Nanobody variants against an Acinetobacter DUF2513 domain-containing protein

The nanobody covered a mostly helical surface of the DUF2513 domain-containing protein from Acinetobacter, where exposed aromatic and aliphatic side chains lay beside an acidic, polar patch. All structures and binding outcomes here were computed, and none was measured.

Target sequence: MSDYNNNPAGAKQYVLDQIAQIENYEGPHFAIIDLIQDQVYGAIKAYSALGLFDYFEVDELAAKLSKAHWSATSNIINNNFN

Starting nanobody: ELQLVESGGGLVQAGGSLTVSCAASGFDFHKYYSHWSRQAPGKERELVATISRDGVTNYADTVKGRFTISRDNAKNTLYLQMNSLKPEDTAMYYCARMSPQDRSAYYWGQGTQVTVSG

The predicted pose of the binder on its target:
């Protein structure tokens, strides 16, 4: 179990670690990366509501998440359908 | 039964517009991350656009600003509005859905052909 500090840096590290799971996913199942994305997006919103992220951090992390998901979706297509 | 039916393809002149659709039955689009992909003759299939369950969209760099993905949950239909079409957009366009029962993630209809004459 990862031990994240309950502060902005710990919240950011948790989000970045979950984004890395999407980036490093090598399986063929879109459902796995979709589930992680939904959970991480929910976490970003929850941390923002708790005051741990400002608007700029939310925008930055959401953009990283979206980019990771696009790349992983593309990889699944390339590895399993091309 | 689960079905995806792509439609709306056709021949269009460069600079023109076209909307392709994907109607789903047997499941709800809004419960799944959805996307459009395309495959041109002799080329690999590529991701074109995605839409999350919350409606967050993303696009290939080659189509940004010209294409818009959307969905109508009441009609259970996914759309791709394509504007300022170029001959390079000529391809078979496929919608894709995620299925909990099929972990490989793609059920394919026959796709819908978009041909952009130049």
């Amino acid at each position: 179990m990862s031990d994240y500090n309950n502060n902005p840096a710990g919240a950011k590290q948790y989000v970045l670690d979950q984004i890395a799971q999407i980036e490093n996913y090598e399986g063929p199942h879109f459902a796995i990366i979709d589930l992680i994305q939904d959970q991480v997006y929910g976490a970003i919103k929850a941390y923002s509501a708790l005051g741990l992220f400002d608007y700029f951090e939310v925008d930055e992390l959401a953009a990283k998440l979206s980019k990771a998901h696009w790349s992983a979706t593309s990889n699944i297509i390339n590895n399993n359908f091309n | 039964e689960l079905q995806l039916v792509e439609s709306g393809g056709g021949l269009v002149q460069a600079g023109g517009s076209l909307t392709v659709s994907c109607a789903a039955s047997g499941f709800d689009f809004h419960k799944y991350y959805s996307h459009w992909s395309r495959q041109a003759p002799g080329k690999e299939r590529e991701l074109v656009a995605t839409i999350s369950r919350d409606g967050v969209t993303n696009y290939a760099d080659t189509v940004k600003g010209r294409f818009t993905i959307s969905r109508d949950n009441a009609k259970n239909t996914l759309y791709l509005q394509m504007n300022s079409l170029k001959p390079e957009d000529t391809a078979m366009y496929y919608c894709a859905r995620m299925s909990p029962q099929d972990r490989s993630a793609y059920y394919w209809g026959q796709g819908t052909q978009v041909t952009v004459s130049g």

Numbering runs sequentially along each chain and follows no antibody scheme. At the start, binder Y33 in CDR1 lay against target D34, Q37 and H69, and binder R53 formed a salt bridge with target D38. Binder L47, T50, N58 and A60 surrounded target W70, while binder Y106 in CDR3 met target F30 and F81. Each trial made swaps in the working design, meaning the best binder so far, and was compared with it.

1. With Y33N installed, the binder was predicted to be about equivalent. The smaller asparagine gave up the ring's packing on target Q37 and H69 but hydrogen-bonded to D34, and binder H35 gained contact with target F30. The gains and losses may have cancelled, and the swap was not kept.

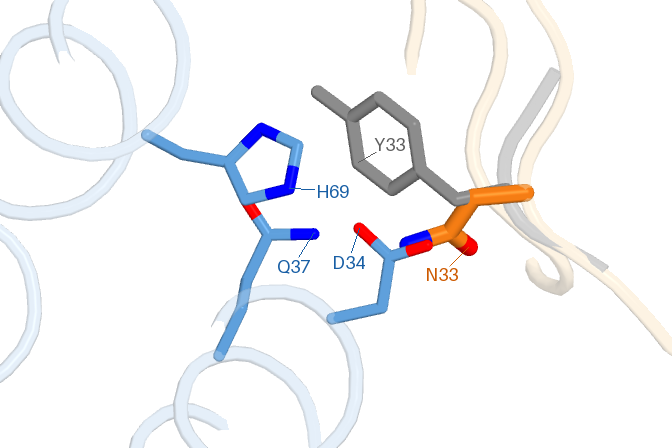
Y33N beside target D34, Q37 and H69, with the old side chain in gray, the new one in orange and target residues in blue. In every panel, a dashed line is a polar contact in that particular model; the text counts only contacts that most of the models share.

2. If T50Y + S104A + Y106W was built in, the target was expected to find the binder a far looser partner. Binder T50 had rested on target W70 and binder Y106 on target F30 and F81, while binder S104 only grazed the surface. The variant could not be placed reliably, so crowding by the larger rings was only a possible cause.

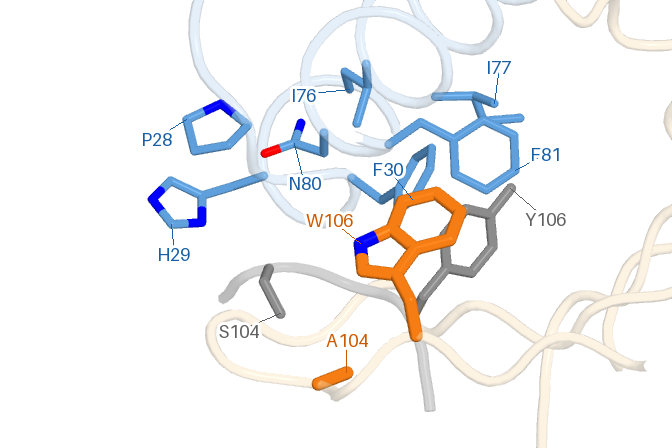
Y106W and S104A near target P28, H29, F30, I77 and F81.

3. Y33W registered as a predicted improvement on the working design. Tryptophan kept the contacts with target D34, Q37 and H69 and also reached D38, packing against it and forming a hydrogen bond. The indole offers a broad face and an NH donor, which probably suited this acidic patch. The swap was carried forward.

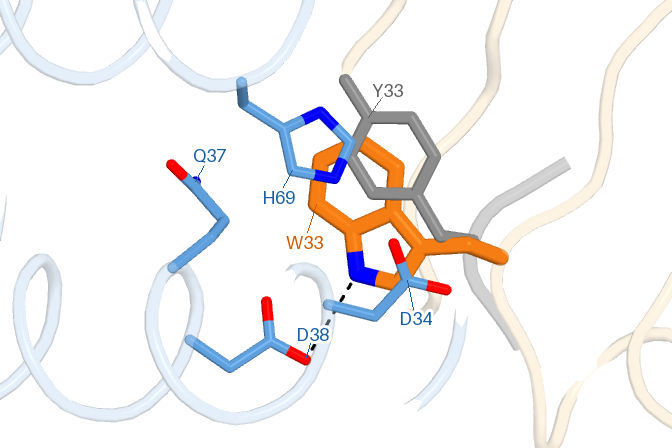
Y33W with target D34, Q37, D38 and H69.

4. S104Y seemed neutral for modelled binding. The serine in CDR3 had no lasting contact with the target, whereas tyrosine lay against target H29. That added contact was apparently worth little, and the serine stayed.

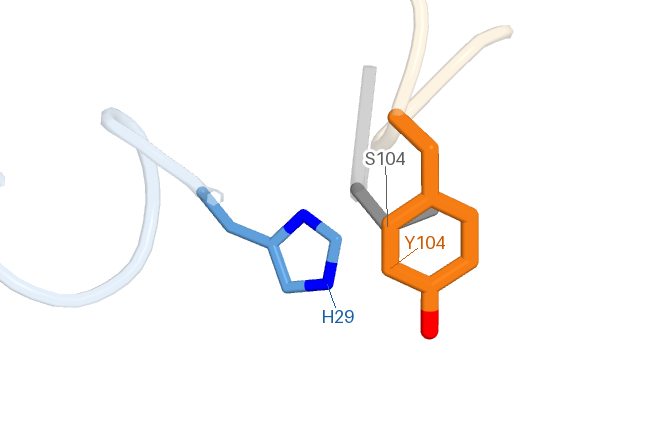
S104Y next to target H29.

5. Y59H, compared with the working design, produced equivalent computed binding. Both rings at this CDR2 position only brushed target W70, so there was probably little to gain or lose.

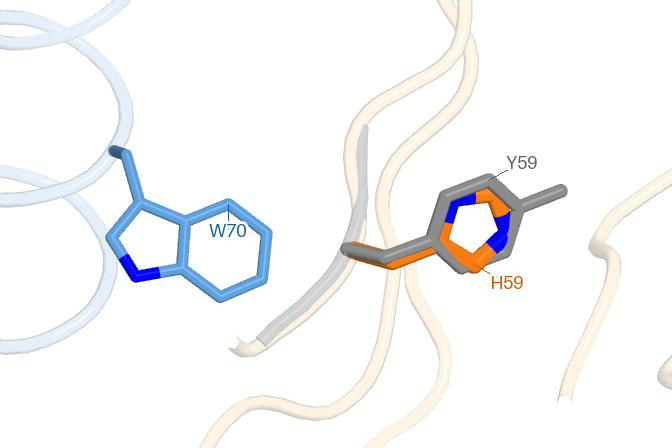
Y59H next to target W70.

6. With S104H in place, the binder was predicted to perform about as before. Histidine made glancing contact with target P28 and H29, where serine had held nothing steadily. As in trial 4, a ring reaching toward target H29 brought no clear benefit.

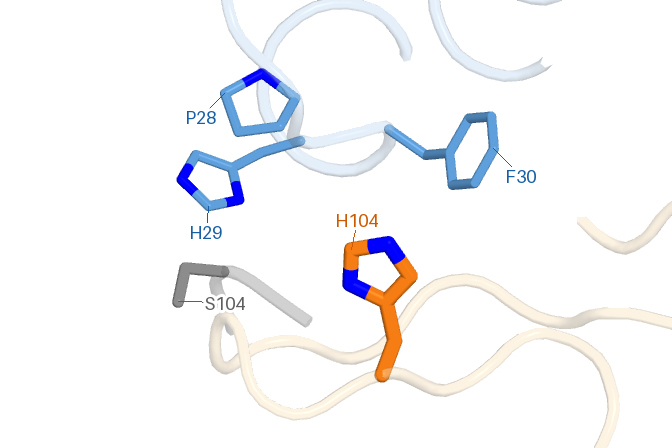
S104H near target P28, H29 and F30, with the old binder laid onto the new pose.

7. Once N58I + M98V + Y106W was introduced, the target was expected to find a looser partner. In CDR2, isoleucine still met target W70 but could not keep the asparagine's hydrogen bond to target S66. In CDR3, valine touched target F30 as well as A31, while tryptophan kept F30 and lost the tyrosine's contacts with target N80 and F81. Either loss could have mattered, and the set was dropped.

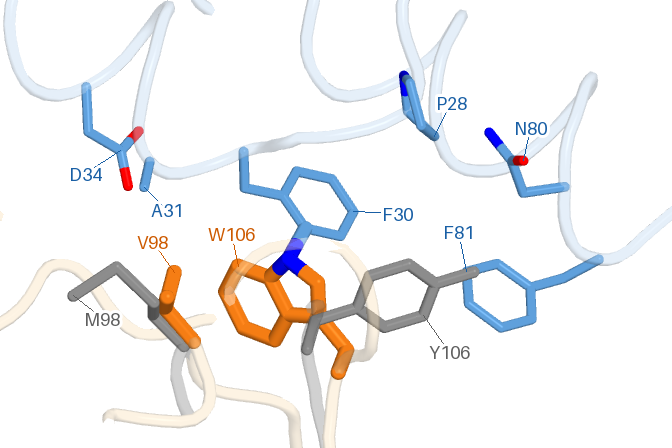
Y106W and M98V among target F30, A31, D34, N80 and F81.

8. W33N + N58K + Y106N came out as a large predicted regression. The swaps replaced the indole on the target's acidic patch, the hydrogen-bond partner of target S66 and the ring on target F30, N80 and F81. No dependable model of the complex emerged, and the loss could not be assigned to any one swap.

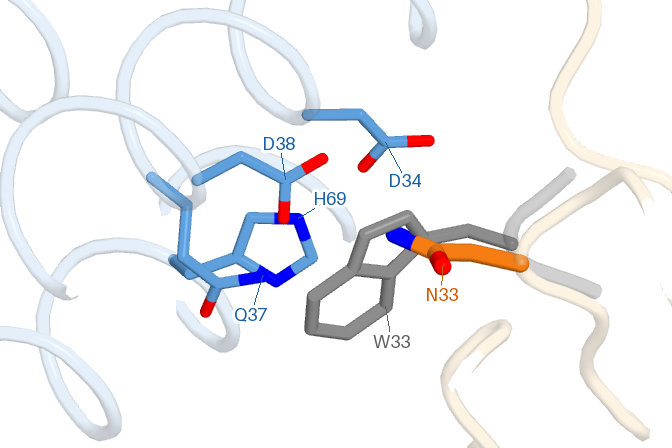
W33N with target D34, Q37, D38 and H69.

9. S104R appeared to leave predicted binding unchanged. Arginine packed against target H29, which serine had not done, but a long, charged side chain gained no more there than the rings had.

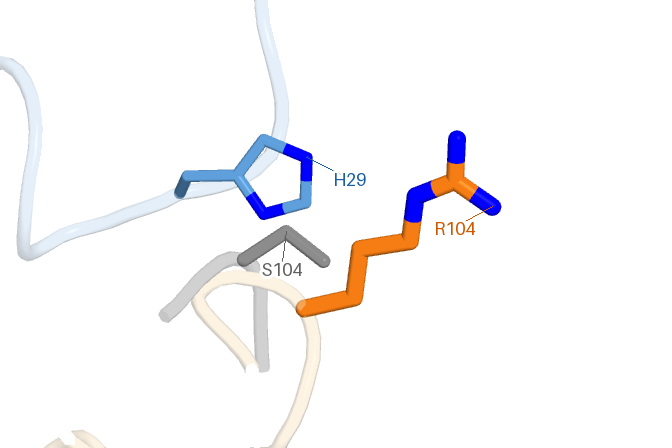
S104R next to target H29.

10. W33Q + T50E + Y106F, set against the working design, produced far looser computed binding. Glutamine hydrogen-bonded to target Q37 but lost the indole's hold on D38. Glutamate bonded to target H69 and stayed on W70, while phenylalanine kept target F30 and F81 without N80. The new hydrogen bonds may not have repaid the lost indole and the cost of confining a charge beside an aromatic ring.

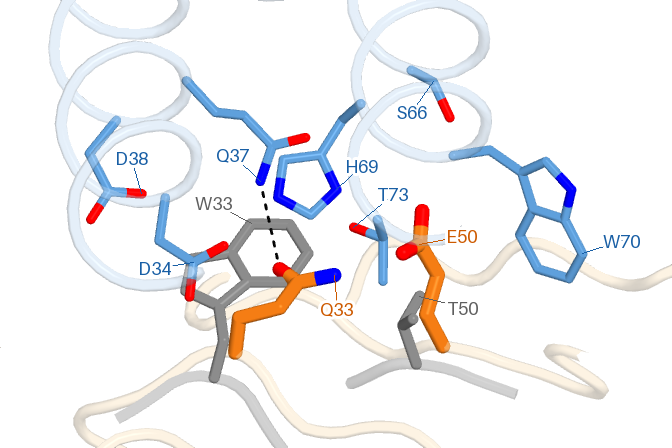
W33Q and T50E among target D34, Q37, D38, H69 and W70.

11. With W33R installed, the binder was predicted to be far inferior. Arginine formed a salt bridge with target D34 and still met H69, but the contacts with Q37 and D38 disappeared. This single swap suggested that matching the patch's charge was no substitute for fitting its shape.

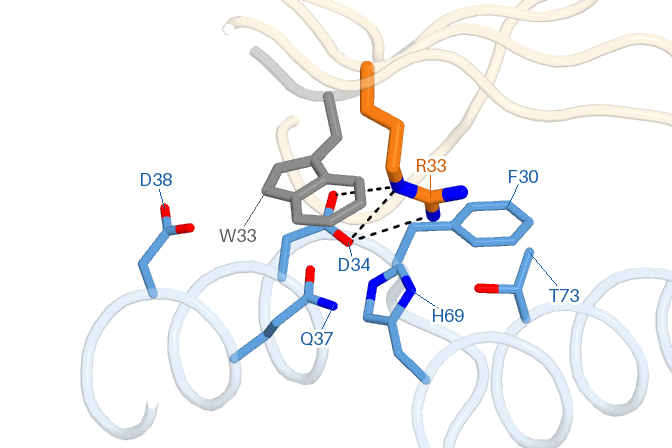
W33R among target F30, D34, Q37, D38 and H69.

12. If R103P was engineered in, the target was expected to find an essentially unchanged partner. The CDR3 arginine had no persistent contact, and proline merely skimmed target H29 and A31. The loop seemed to tolerate both the lost charge and the stiffer backbone, but the swap was not adopted.

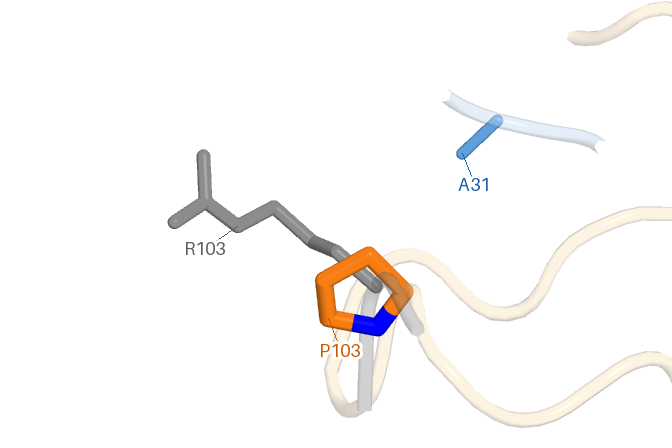
R103P near target A31.

13. Y32G was a predicted improvement on the working design. Neither residue at this CDR1 position held a steady target contact, but binder Y106 gained a hydrogen bond to target D34. The benefit was presumably indirect, perhaps because removing a bulky neighbour of binder W33 let the loops settle differently. The working design now carried Y32G + Y33W.

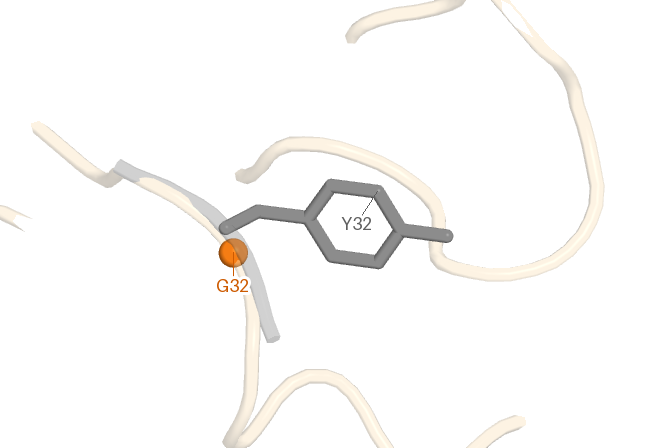
Y32G, with no target residue close enough to be drawn.

14. W33K + T50Y + N58S seemed to hurt modelled binding severely. Lysine replaced the indole's broad packing with a salt bridge to target D38 and hydrogen bonds to Q37 and the D34 backbone, packing only on D34. Tyrosine met target Q37 and H69 instead of W70, while serine preserved the contacts with target S66 and W70. The added polar bonds apparently could not make up for lost packing, although the swaps were not separated.

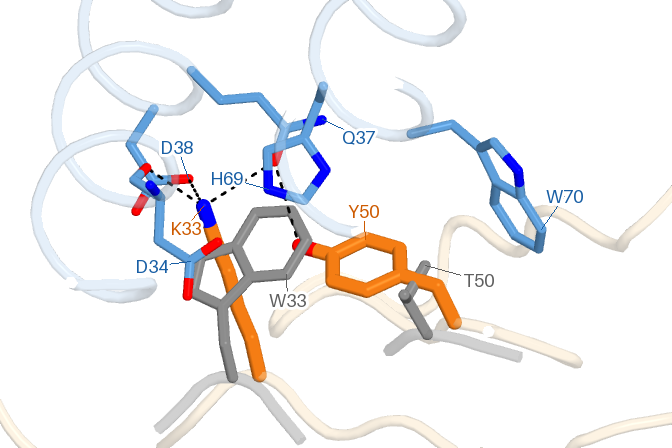
W33K and T50Y with target D34, Q37, D38, H69 and W70.

15. W33Y, compared with the working design, gave looser predicted binding. Tyrosine covered target D34 and H69 but lost Q37 and both the packing and the hydrogen bond at D38. This reversal of trial 3 indicated that tryptophan kept its advantage with glycine next to it.

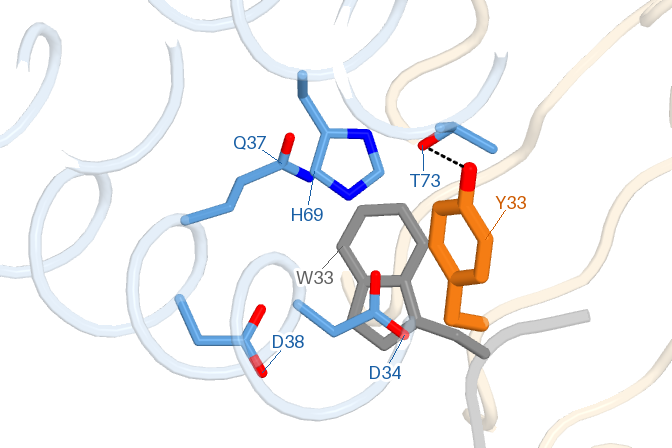
W33Y with target D34, Q37, D38, H69 and T73.

16. With W33S + T50V + Y106L installed, the binder was predicted to be much weaker. Serine hydrogen-bonded to target D34 and Q37 but supplied none of the indole's packing, and valine sat on target W70 as threonine had. Leucine met target F30 and F81 without the tyrosine's bond to D34. Binder M98 and W108 gained target F30 and I77 respectively, while binder R45 lost its packing on target F81. The missing aromatic side chains were a plausible cause.

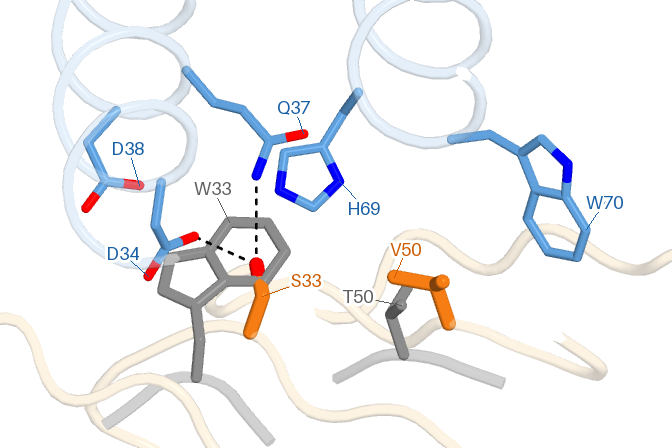
W33S and T50V with target D34, Q37, D38, H69 and W70.

17. When R53H + Y59V + S104Y was built in, the target was expected to find a tighter partner. Binder R53 in CDR2 by now only grazed target D38, whereas histidine packed on it and formed a hydrogen bond. Valine, like the tyrosine before it, hardly met target W70. Binder Y104 lay on target I32, where serine had just brushed H29 and A31. S104Y alone had been neutral in trial 4, but in an earlier design and with a different contact, so the credit could not be divided. All three swaps were carried forward.

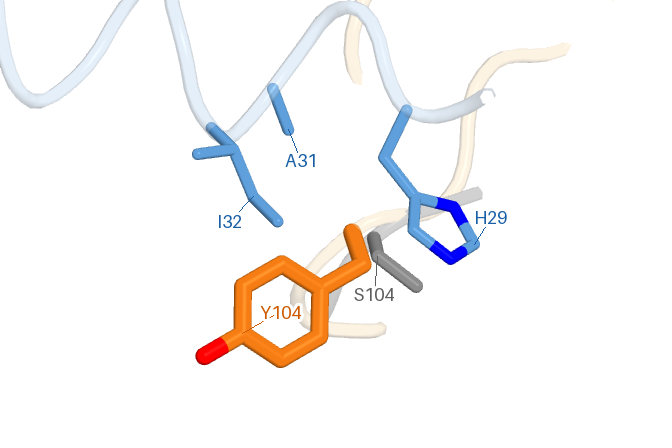
S104Y with target H29, A31 and I32.

18. H35V registered as a large predicted regression from the working design. The CDR1 histidine had packed on target F30, while valine made no stable contact and the binder shifted on the target. Binder W33 and M98 picked up target F30 and binder L47 reached target S74, but binder W33 and H53 both lost their hydrogen bonds to target D38, and W33 its packing there too. The histidine probably helped hold the orientation those contacts needed, and it was retained.

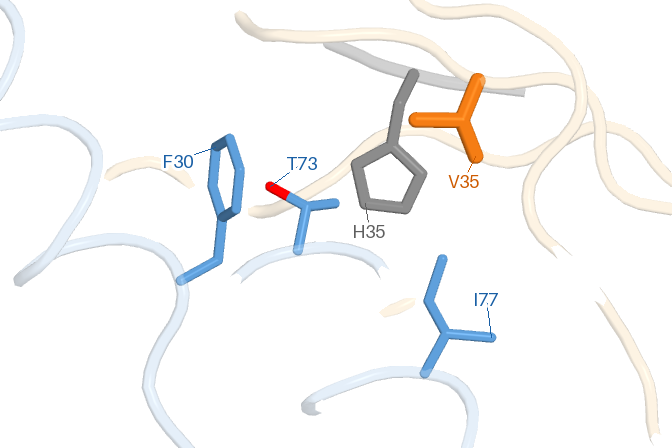
H35V with target F30, T73 and I77.

19. Y106W seemed to hurt computed binding. Tryptophan stayed on target F30 but lost the tyrosine's packing on A31 and its hydrogen bond to D34. Binder H35 also traded target F30 for I77, and binder M98 lost target A31. The bulkier ring, lacking a hydroxyl, appeared to unsettle its neighbours, and it may also have contributed to the losses in trials 2 and 7.

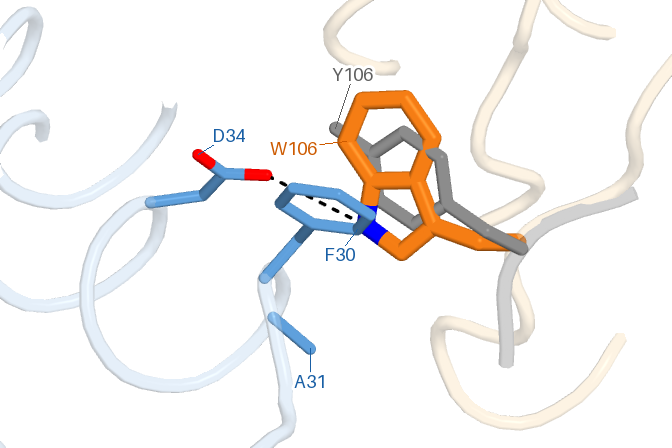
Y106W with target F30, A31 and D34.

The best design overall came from trial 17 and carried Y32G + Y33W + R53H + Y59V + S104Y. It was predicted to bind far better than the start, with a confidently modelled interface.

Final nanobody: ELQLVESGGGLVQAGGSLTVSCAASGFDFHKGWSHWSRQAPGKERELVATISHDGVTNVADTVKGRFTISRDNAKNTLYLQMNSLKPEDTAMYYCARMSPQDRYAYYWGQGTQVTVSG

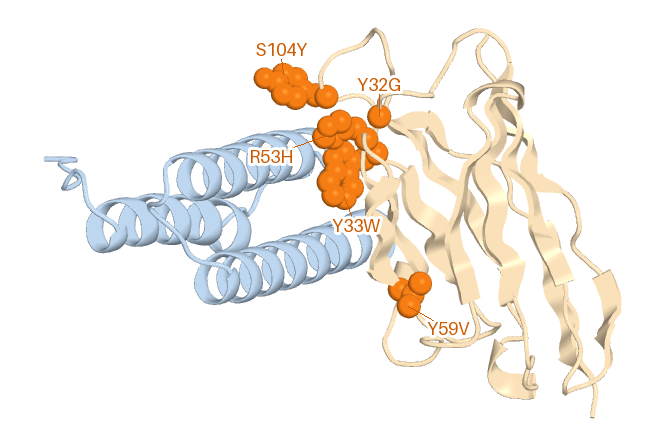
The whole final complex, with the target in pale blue, the binder in pale orange and the side chains that differ from the start as orange spheres.

The predictions favored broad packing combined with well-placed hydrogen bonds at the target's acidic patch. Tryptophan was the best residue tried at binder position 33, spanning target D34, Q37, D38 and H69. Tyrosine at binder 106 linked target F30 and A31 to D34, and histidine at binder 35 rested on target F30 and appeared to steady the pose. Glycine was preferred to tyrosine at binder 32. Binder H53 on target D38 and binder Y104 on target I32 were favored as part of a set with V59.

The rest of the modelled interface kept its starting residues. Binder L47, T50, N58 and A60 enclosed target W70, with N58 bonded to target S66, while binder framework residues E44, R45 and W108 together covered target F30, I77, F81 and N82. Every variant that changed binder 50 or 58 fared worse, but always alongside other swaps, so small, uncharged polar residues there were the cautious choice rather than a demonstrated need.

The predictions argued against exchanging binder W33 for a smaller or positively charged side chain, even one that formed a salt bridge, and against valine at 35 or tryptophan at 106. Single swaps at binder 59, 103 and 104, which made only peripheral contacts, changed predicted binding little.